Scientist: The target is a CYTH domain-containing protein from Bacillaceae: MHTEKEIEFKNLLTKDEFEQMLAHFQVDSDDFYTQTNYYFDTSSNYFKEKKMGFRLRVMANKNELTLKVPEKEHIMNETTYLLTDSEKEEILQNLHFPDIPIINQIKNEGTLTCIGSMQTNRANKTFENGMLFFDHSLYSQTEDFEVEYECDNVENGKKVFVNLLESLQIPIRSADKKIARLINYNHTLKG

The starting minibinder is: DLEEAFLEFTEQEWNSFRAFMREAKERGLLTPEQRRELRKAFFDFQIAQQRAFEAFLEEYLAQ

Here is the predicted structure of the unmutated complex.
Amino acid sequence: MHTEKEIEFKNLLTKDEFEQMLAHFQVDSDDFYTQTNYYFDTSSNYFKEKKMGFRLRVMANKNELTLKVPEKEHIMNETTYLLTDSEKEEILQNLHFPDIPIINQIKNEGTLTCIGSMQTNRANKTFENGMLFFDHSLYSQTEDFEVEYECDNVENGKKVFVNLLESLQIPIRSADKKIARLINYNHTLKG
Amino acid sequence: DLEEAFLEFTEQEWNSFRAFMREAKERGLLTPEQRRELRKAFFDFQIAQQRAFEAFLEEYLAQ
């Protein structure tokens, strides 16, 4: 178990803007790795109502179960549990989560189920004492492109991120969390 | 689960593509621009494949 504070800024990109960013930072195709995110909530929408996120992230060599809890604008507290492949399969096949505090906390909130999944191709580069993530995400019948900047200071990080976008002539477009975009898209398709 | 199996399949496709791109880079078979164009084409293939799978699910499993 590991808990950390995340400060991040996000901007949605057009496909052309995404390619412009990749070229600017000299991101090559083999810098990308894939990850699959499975998002969970209760029948009462416990996490959604509290603006939290609960996800299983599956990567080539590790499985991460993460609880995201908002602290302030642009600041999230993340608690991550590394799972064995067996523990991952118990979640995906049987909805059997490990014995962790949040599971006991929500036991009266209805059944915990997978509310969606998303595959993301991600590359990263260090930038101005922080990290940029270049995300191509696929979910349902759509895709989107995004840049995220993780940093250690909200005020300086915002300035750095906005200056980067302006220098590349990319408009500021606020981005909802990936899970919110997935849910909203699925609502429009399925009613 | 069929959706999980599909995601595993697409992960394998990506791993194969990444390995090919790394080899092409290391052996000097493609310029940086050619690698960029091929990666763009692969991303286009990924969304096209996902749409085809989702359309199959809607048609087949709704029956």
């Amino acid at each position: 178990m590991h808990t950390e504070k995340e400060i991040e800024f996000k901007n949605l990109l057009t496909k052309d803007e995404f390619e412009q960013m990749l070229a600017h930072f000299q991101v090559d195709s083999d810098d990308f790795y894939t990850q699959t995110n499975y998002y969970f909530d209760t029948s009462s929408n416990y996490f959604k109502e509290k603006k939290m996120g609960f996800r299983l992230r599956v990567m080539a060599n590790k499985n991460e179960l993460t609880l995201k809890v908002p602290e302030k604008e642009h600041i999230m507290n993340e608690t991550t549990y590394l799972l064995t492949d067996s523990e991952k399969e118990e979640i995906l096949q049987n909805l059997h989560f490990p014995d962790i505090p949040i599971i006991n906390q929500i036991k009266n909130e209805g059944t915990l189920t997978c509310i969606g999944s998303m595959q993301t191709n991600r590359a990263n580069k260090t930038f101005e004492n922080g990290m940029l993530f270049f995300d191509h995400s696929l979910y349902s019948q759509t895709e989107d492109f995004e840049v995220e900047y993780e940093c250690d200071n909200v005020e300086n990080g915002k300035k750095v991120f906005v200056n980067l976008l302006e220098s590349l002539q990319i408009p500021i477009r606020s981005a909802d969390k990936k899970i919110a975009r997935l849910i909203n898209y699925n609502h429009t398709l399925k009613g | 689960d069929l959706e999980e199996a599909f995601l595993e399949f697409t992960e394998q496709e990506w791993n194969s593509f990444r390995a090919f791109m790394r080899e092409a880079k290391e052996r000097g078979l493609l310029t940086p621009e050619q690698r960029r164009e091929l990666r763009k084409a692969f991303f286009d293939f990924q969304i096209a494949q996902q749409r085809a799978f989702e359309a199959f699910l809607e048609e087949y499993l709704a029956q």

How does it sit?

Colleague: Binder helix 1 runs from target L92 past T34 to D28 and D30. Helix 2 forms salt bridges with target K15, E19 and D28, and rests against F32 and L138. All structures and binding effects here are computed predictions, not measurements.

Scientist: Does the R39T variant gain or lose affinity?

Colleague: It loses a great deal of predicted affinity. Binder R39 pairs with target E19 and lies against S29 and F32, whereas threonine reaches only S29. Binder R18 also lets go of target D30. Arginine's length and charge probably both matter.

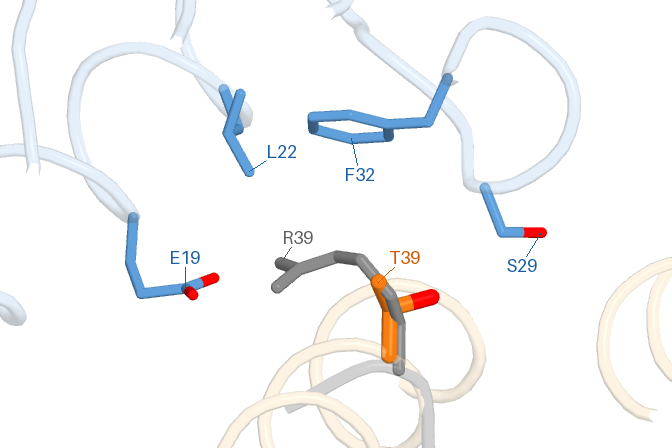
R39T beside target E19, L22, S29 and F32, with the old side chain gray, the new one orange and target residues blue. Throughout, dashed lines are the polar contacts of just the one model drawn; a bond that most other predictions lack is treated as absent in the text.

Scientist: Is it true that K40R binds more poorly than the running best?

Colleague: No, predicted binding is comparable. Arginine keeps the contact with target E19 and adds a salt bridge to D16, without evident benefit. Lysine stays.

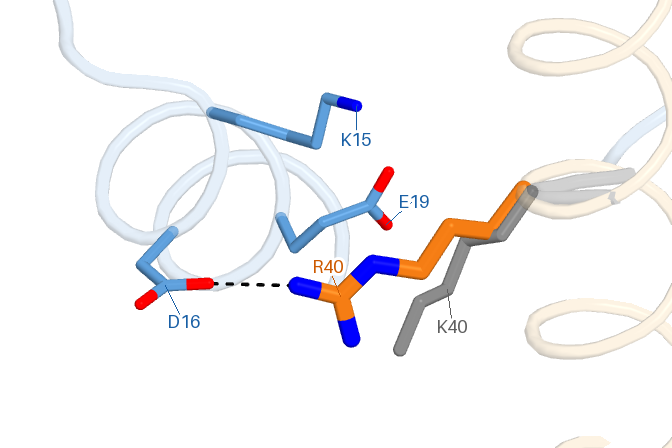
K40R beside target K15, D16 and E19.

Scientist: Does E11N+R22N+R39K+I47Y undermine what the running best does well?

Colleague: Yes, predicted binding falls sharply. The original residues pair with target D30 and E19 and touch T34 and L138. The variant cannot be placed reliably, so contacts cannot identify a culprit.

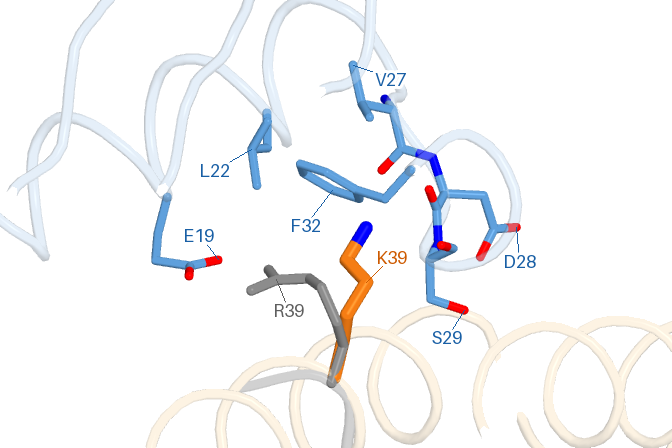
R39K, overlaid on the earlier pose, near target E19, S29 and F32.

Scientist: What is the expected effect of I47F?

Colleague: It is expected to diminish binding. The ring keeps isoleucine's contacts with target L138, T142 and E143 and adds Q141, but binder R51 loses its hydrogen bond to that glutamine's backbone. The added bulk may disturb this neighbor.

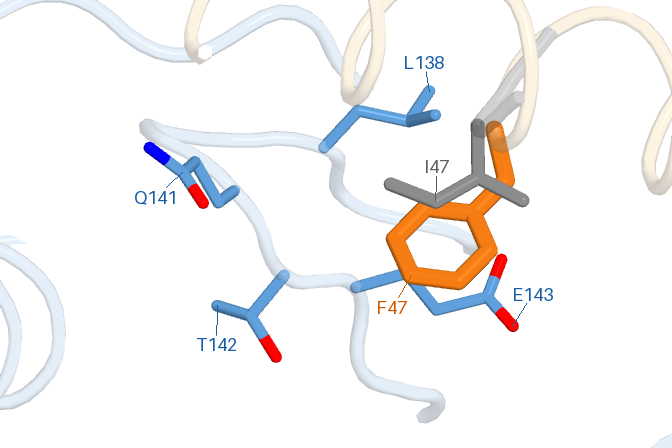
I47F among target L138, Q141, T142 and E143.

Scientist: Tell me whether Q50M gains or loses affinity.

Colleague: It loses heavily in the prediction. Binder Q50 hydrogen-bonds to the backbone of target S140, which methionine only grazes. Binder W14 and F43 also lose contact with target T34 and F32, respectively.

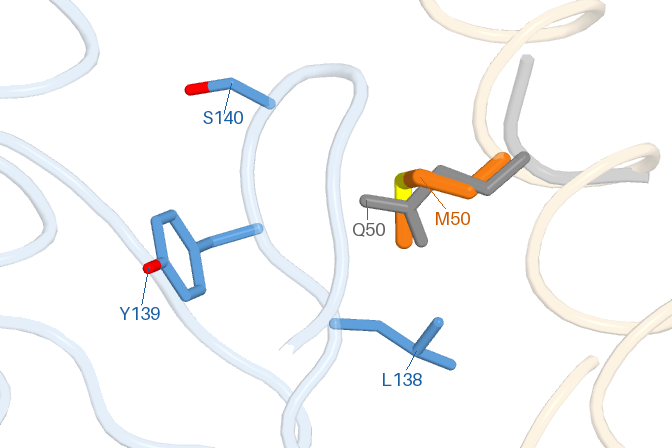
Q50M beside target L138, Y139 and S140.

Scientist: Would you say R18A+R39K+F43Y+E58Q binds more poorly?

Colleague: Yes, far more poorly, as modelled. It alters binder R18, which bonds to the target backbone, along with R39 and F43, which both cover target F32. Binder E58 is peripheral. No dependable pose emerges, and the effects cannot be separated.

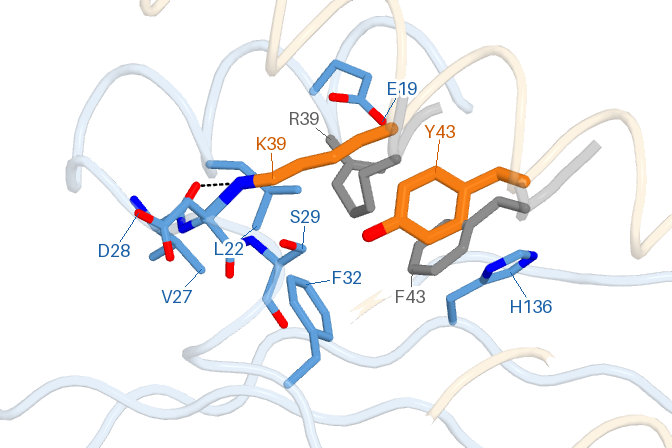
F43Y and R39K near target E19, S29, F32 and H136.

Scientist: Does R35V undermine the running best?

Colleague: Yes, the predicted loss is large. Binder R35 forms a salt bridge with target D28, which short, uncharged valine cannot supply. That is a plausible cause, though the variant's placement is uncertain.

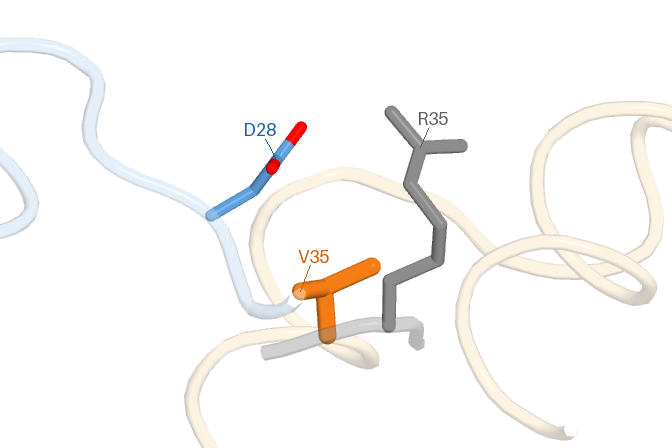
R35V beside target D28.

Scientist: Briefly, what should I expect from E4V?

Colleague: It is expected to enhance binding, and becomes the running best. Glutamate rests on target L92, while valine just brushes L92 and Y38. Binder L7 gains contact with target T36 and a backbone hydrogen bond to Q119, and binder W14 bonds to target F32's backbone. Shedding a charge may help helix 1 settle.

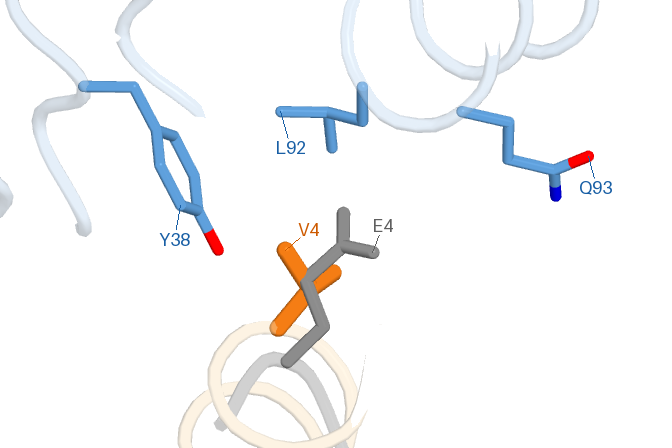
E4V near target Y38, L92 and Q93.

Scientist: Does Q50F gain or lose affinity?

Colleague: Neither; predicted affinity is about unchanged, so glutamine stays. The ring trades the bond to target S140 for packing against Q119 and L138. That may provide compensation that methionine's light contact does not.

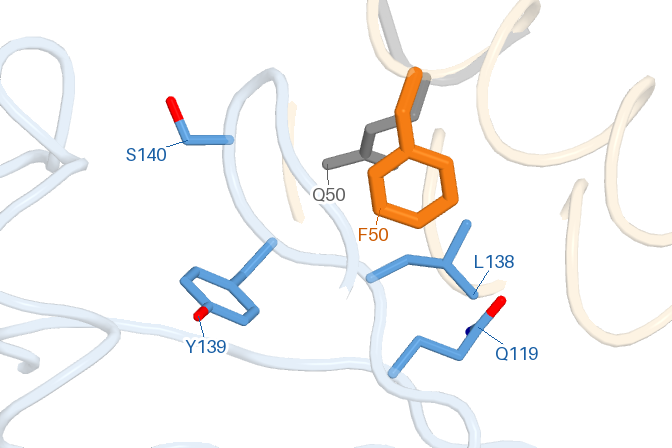
Q50F near target Q119, L138 and S140.

Scientist: Is E11M a poorer binder than the running best?

Colleague: No, it is comparable in the prediction, and is not kept. Glutamate only skims the target here, while methionine lies against target T34, Q35, V58 and M59. Losing the new hydrogen bonds from binder L7 and W14 may offset that packing.

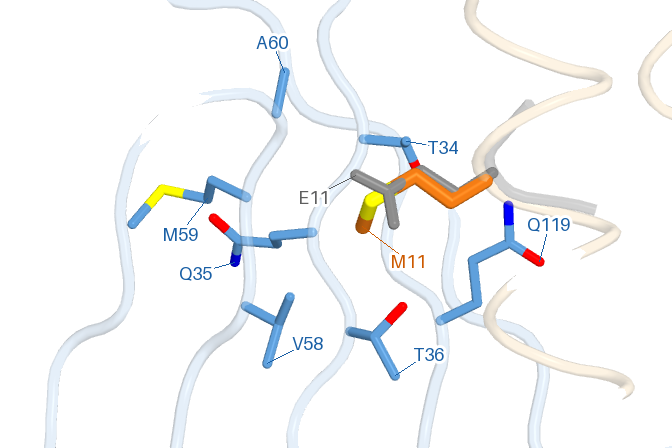
E11M near target T34, Q35, V58 and M59.

Scientist: Does E11T+R36Y+Q50D+E58D undermine the interface?

Colleague: Yes, predicted binding is far weaker, with no trustworthy pose. Of the replaced binder residues, only Q50 makes a substantial contact, with target S140. Aspartate there might sit poorly near an acidic surface, but its effect is not isolated.

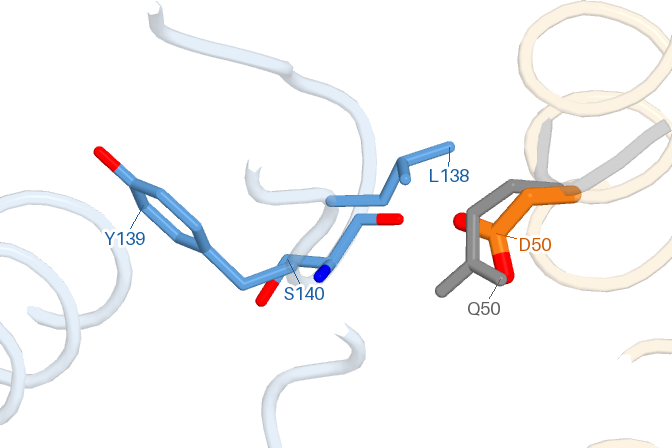
Q50D, overlaid on the earlier pose, near target L138, Y139 and S140.

Scientist: What is R18F expected to do?

Colleague: It is expected to enhance binding, and joins E4V in the running best. Arginine's hydrogen bonds to the backbone of target D30 and F32 give way to packing against F32, Y33 and N121. This aromatic patch seems to suit a ring, even though binder R22 loses its salt bridge and binder W14 leaves target F32.

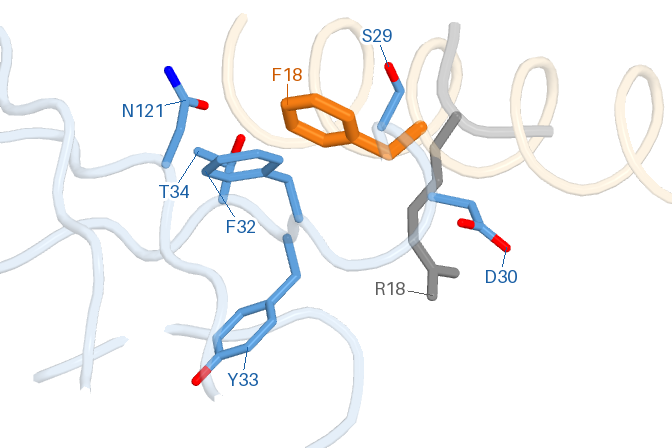
R18F near target D30, F32, Y33 and N121.

Scientist: Tell me whether L7H+R36W+I47S+E54Y gains or loses affinity.

Colleague: It loses predicted affinity. Histidine adds hydrogen bonds to target S117 and Q119, but tryptophan swaps a salt bridge with target E19 for packing. Serine largely vacates isoleucine's patch around target L138, and tyrosine keeps target S140 but not Q141. The losses may together outweigh the new bonds.

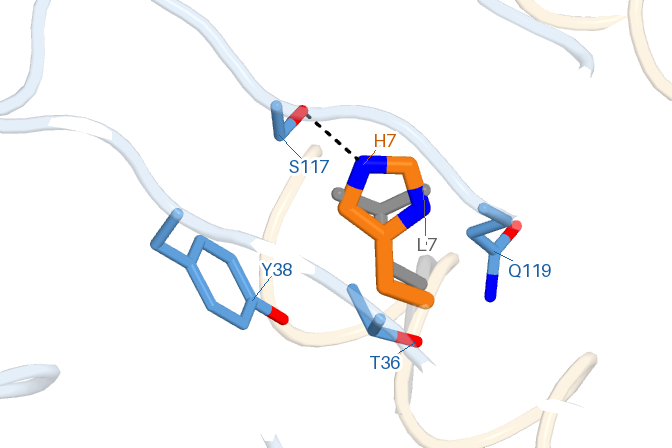
L7H among target T36, Y38, S117 and Q119.

Scientist: Is it true that W14A+R22K+Q50H+E54Y binds more poorly?

Colleague: No, it is predicted to bind more strongly, and all four replacements carry forward. Alanine keeps target T34 but gives up tryptophan's contacts with Q119 and L138, which histidine now covers from helix 2. Lysine still touches target D30 without arginine's hydrogen bond, and tyrosine rests on target S140. Histidine may use the room that tryptophan leaves, though no replacement earns individual credit.

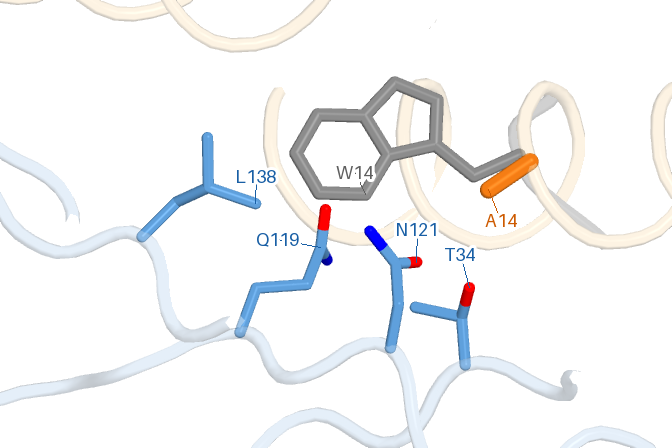
W14A near target T34, Q119, N121 and L138.

Scientist: Does V4Y undermine what this running best does well?

Colleague: No, it keeps pace in the prediction. Tyrosine retains target L92, reaches Y38 and hydrogen-bonds to E89. The extra contacts bring no clear advantage, so valine stays.

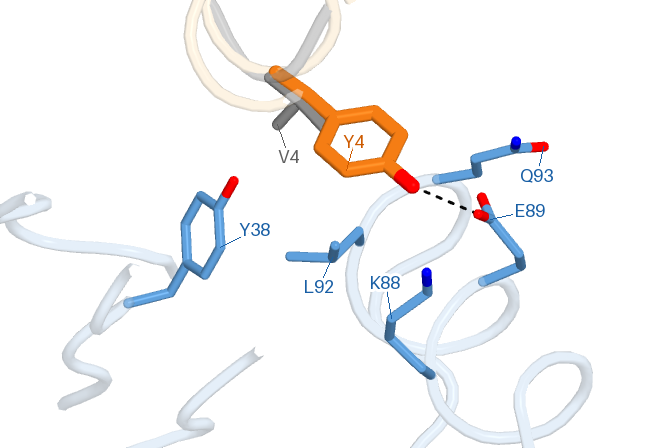
V4Y near target Y38, E89 and L92.

Scientist: And the expected effect of E11S?

Colleague: Essentially none is expected, so glutamate stays. Binder E11 now touches target T34 and V58 and hydrogen-bonds to T36, while serine hardly reaches the surface. Those contacts appear dispensable.

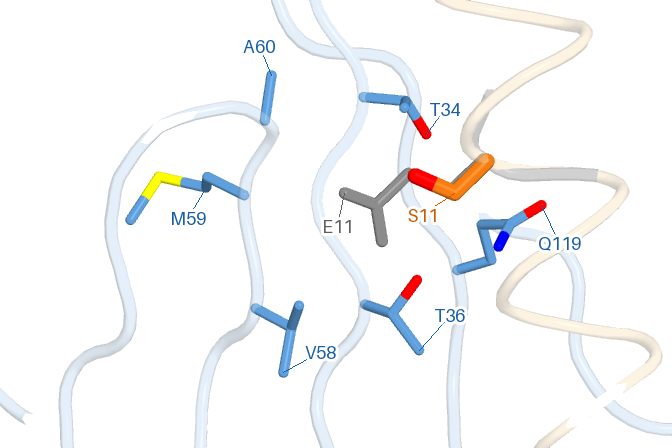
E11S near target T34, T36 and V58.

Scientist: Does L7W+A14G+K25R+R35N gain or lose affinity?

Colleague: It loses affinity, as computed. Tryptophan exchanges target Y38 for S117 and M118, and glycine, which tends to loosen helices, scarcely meets target T34. Binder positions 25 and 35 both lose their salt bridges to target D28. That echoes R35V, although any of the four could contribute.

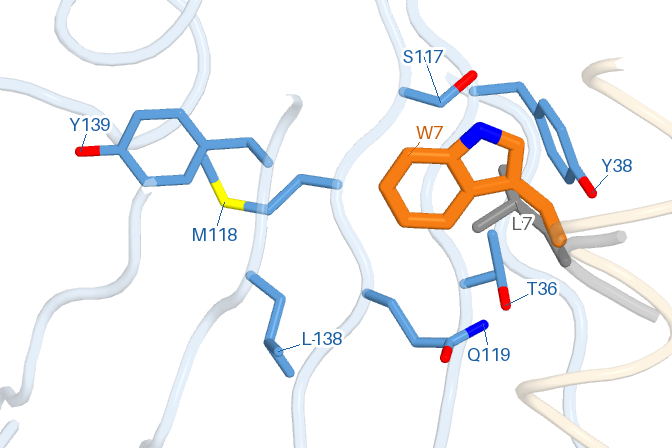
L7W near target T36, Y38, S117, M118 and Q119.

Scientist: Which design is best overall?

Colleague: The one carrying E4V+W14A+R18F+R22K+Q50H+E54Y, which has a confidently modelled interface and is predicted to bind far better than the start: DLEVAFLEFTEQEANSFFAFMKEAKERGLLTPEQRRELRKAFFDFQIAQHRAFYAFLEEYLAQ

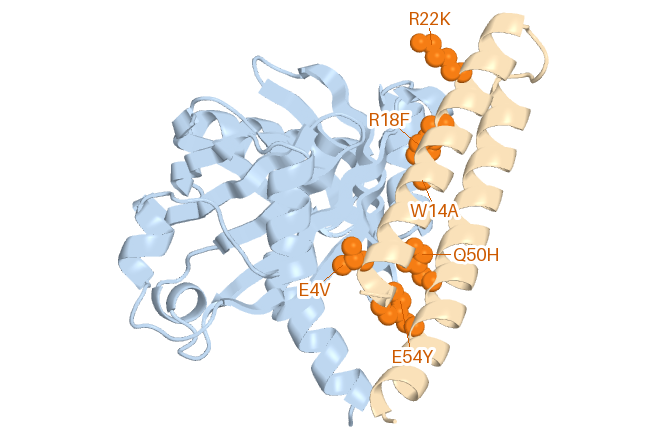
The final complex, with the target pale blue, the binder pale orange and side chains differing from the start as orange spheres.

Scientist: So what does this target want from a binder?

Colleague: The predictions favor long, positive side chains facing its acidic residues, especially binder R35 at target D28 and binder R39 at target E19. They also favor fitted hydrophobic packing: binder F18 against target F32 and Y33, and binder I47 against target L138. Binder L7 and F43 pack broadly too, though neither is varied alone.

On the binder, position 4 does better with uncharged valine or tyrosine than with glutamate, and position 11 tolerates methionine or serine. Position 50 seems to need either a hydrogen bond to target S140 or a ring against target Q119 and L138. The things to avoid are shortening binder R35 or R39, phenylalanine at 47, methionine at 50, and assuming that more contacts mean stronger predicted binding.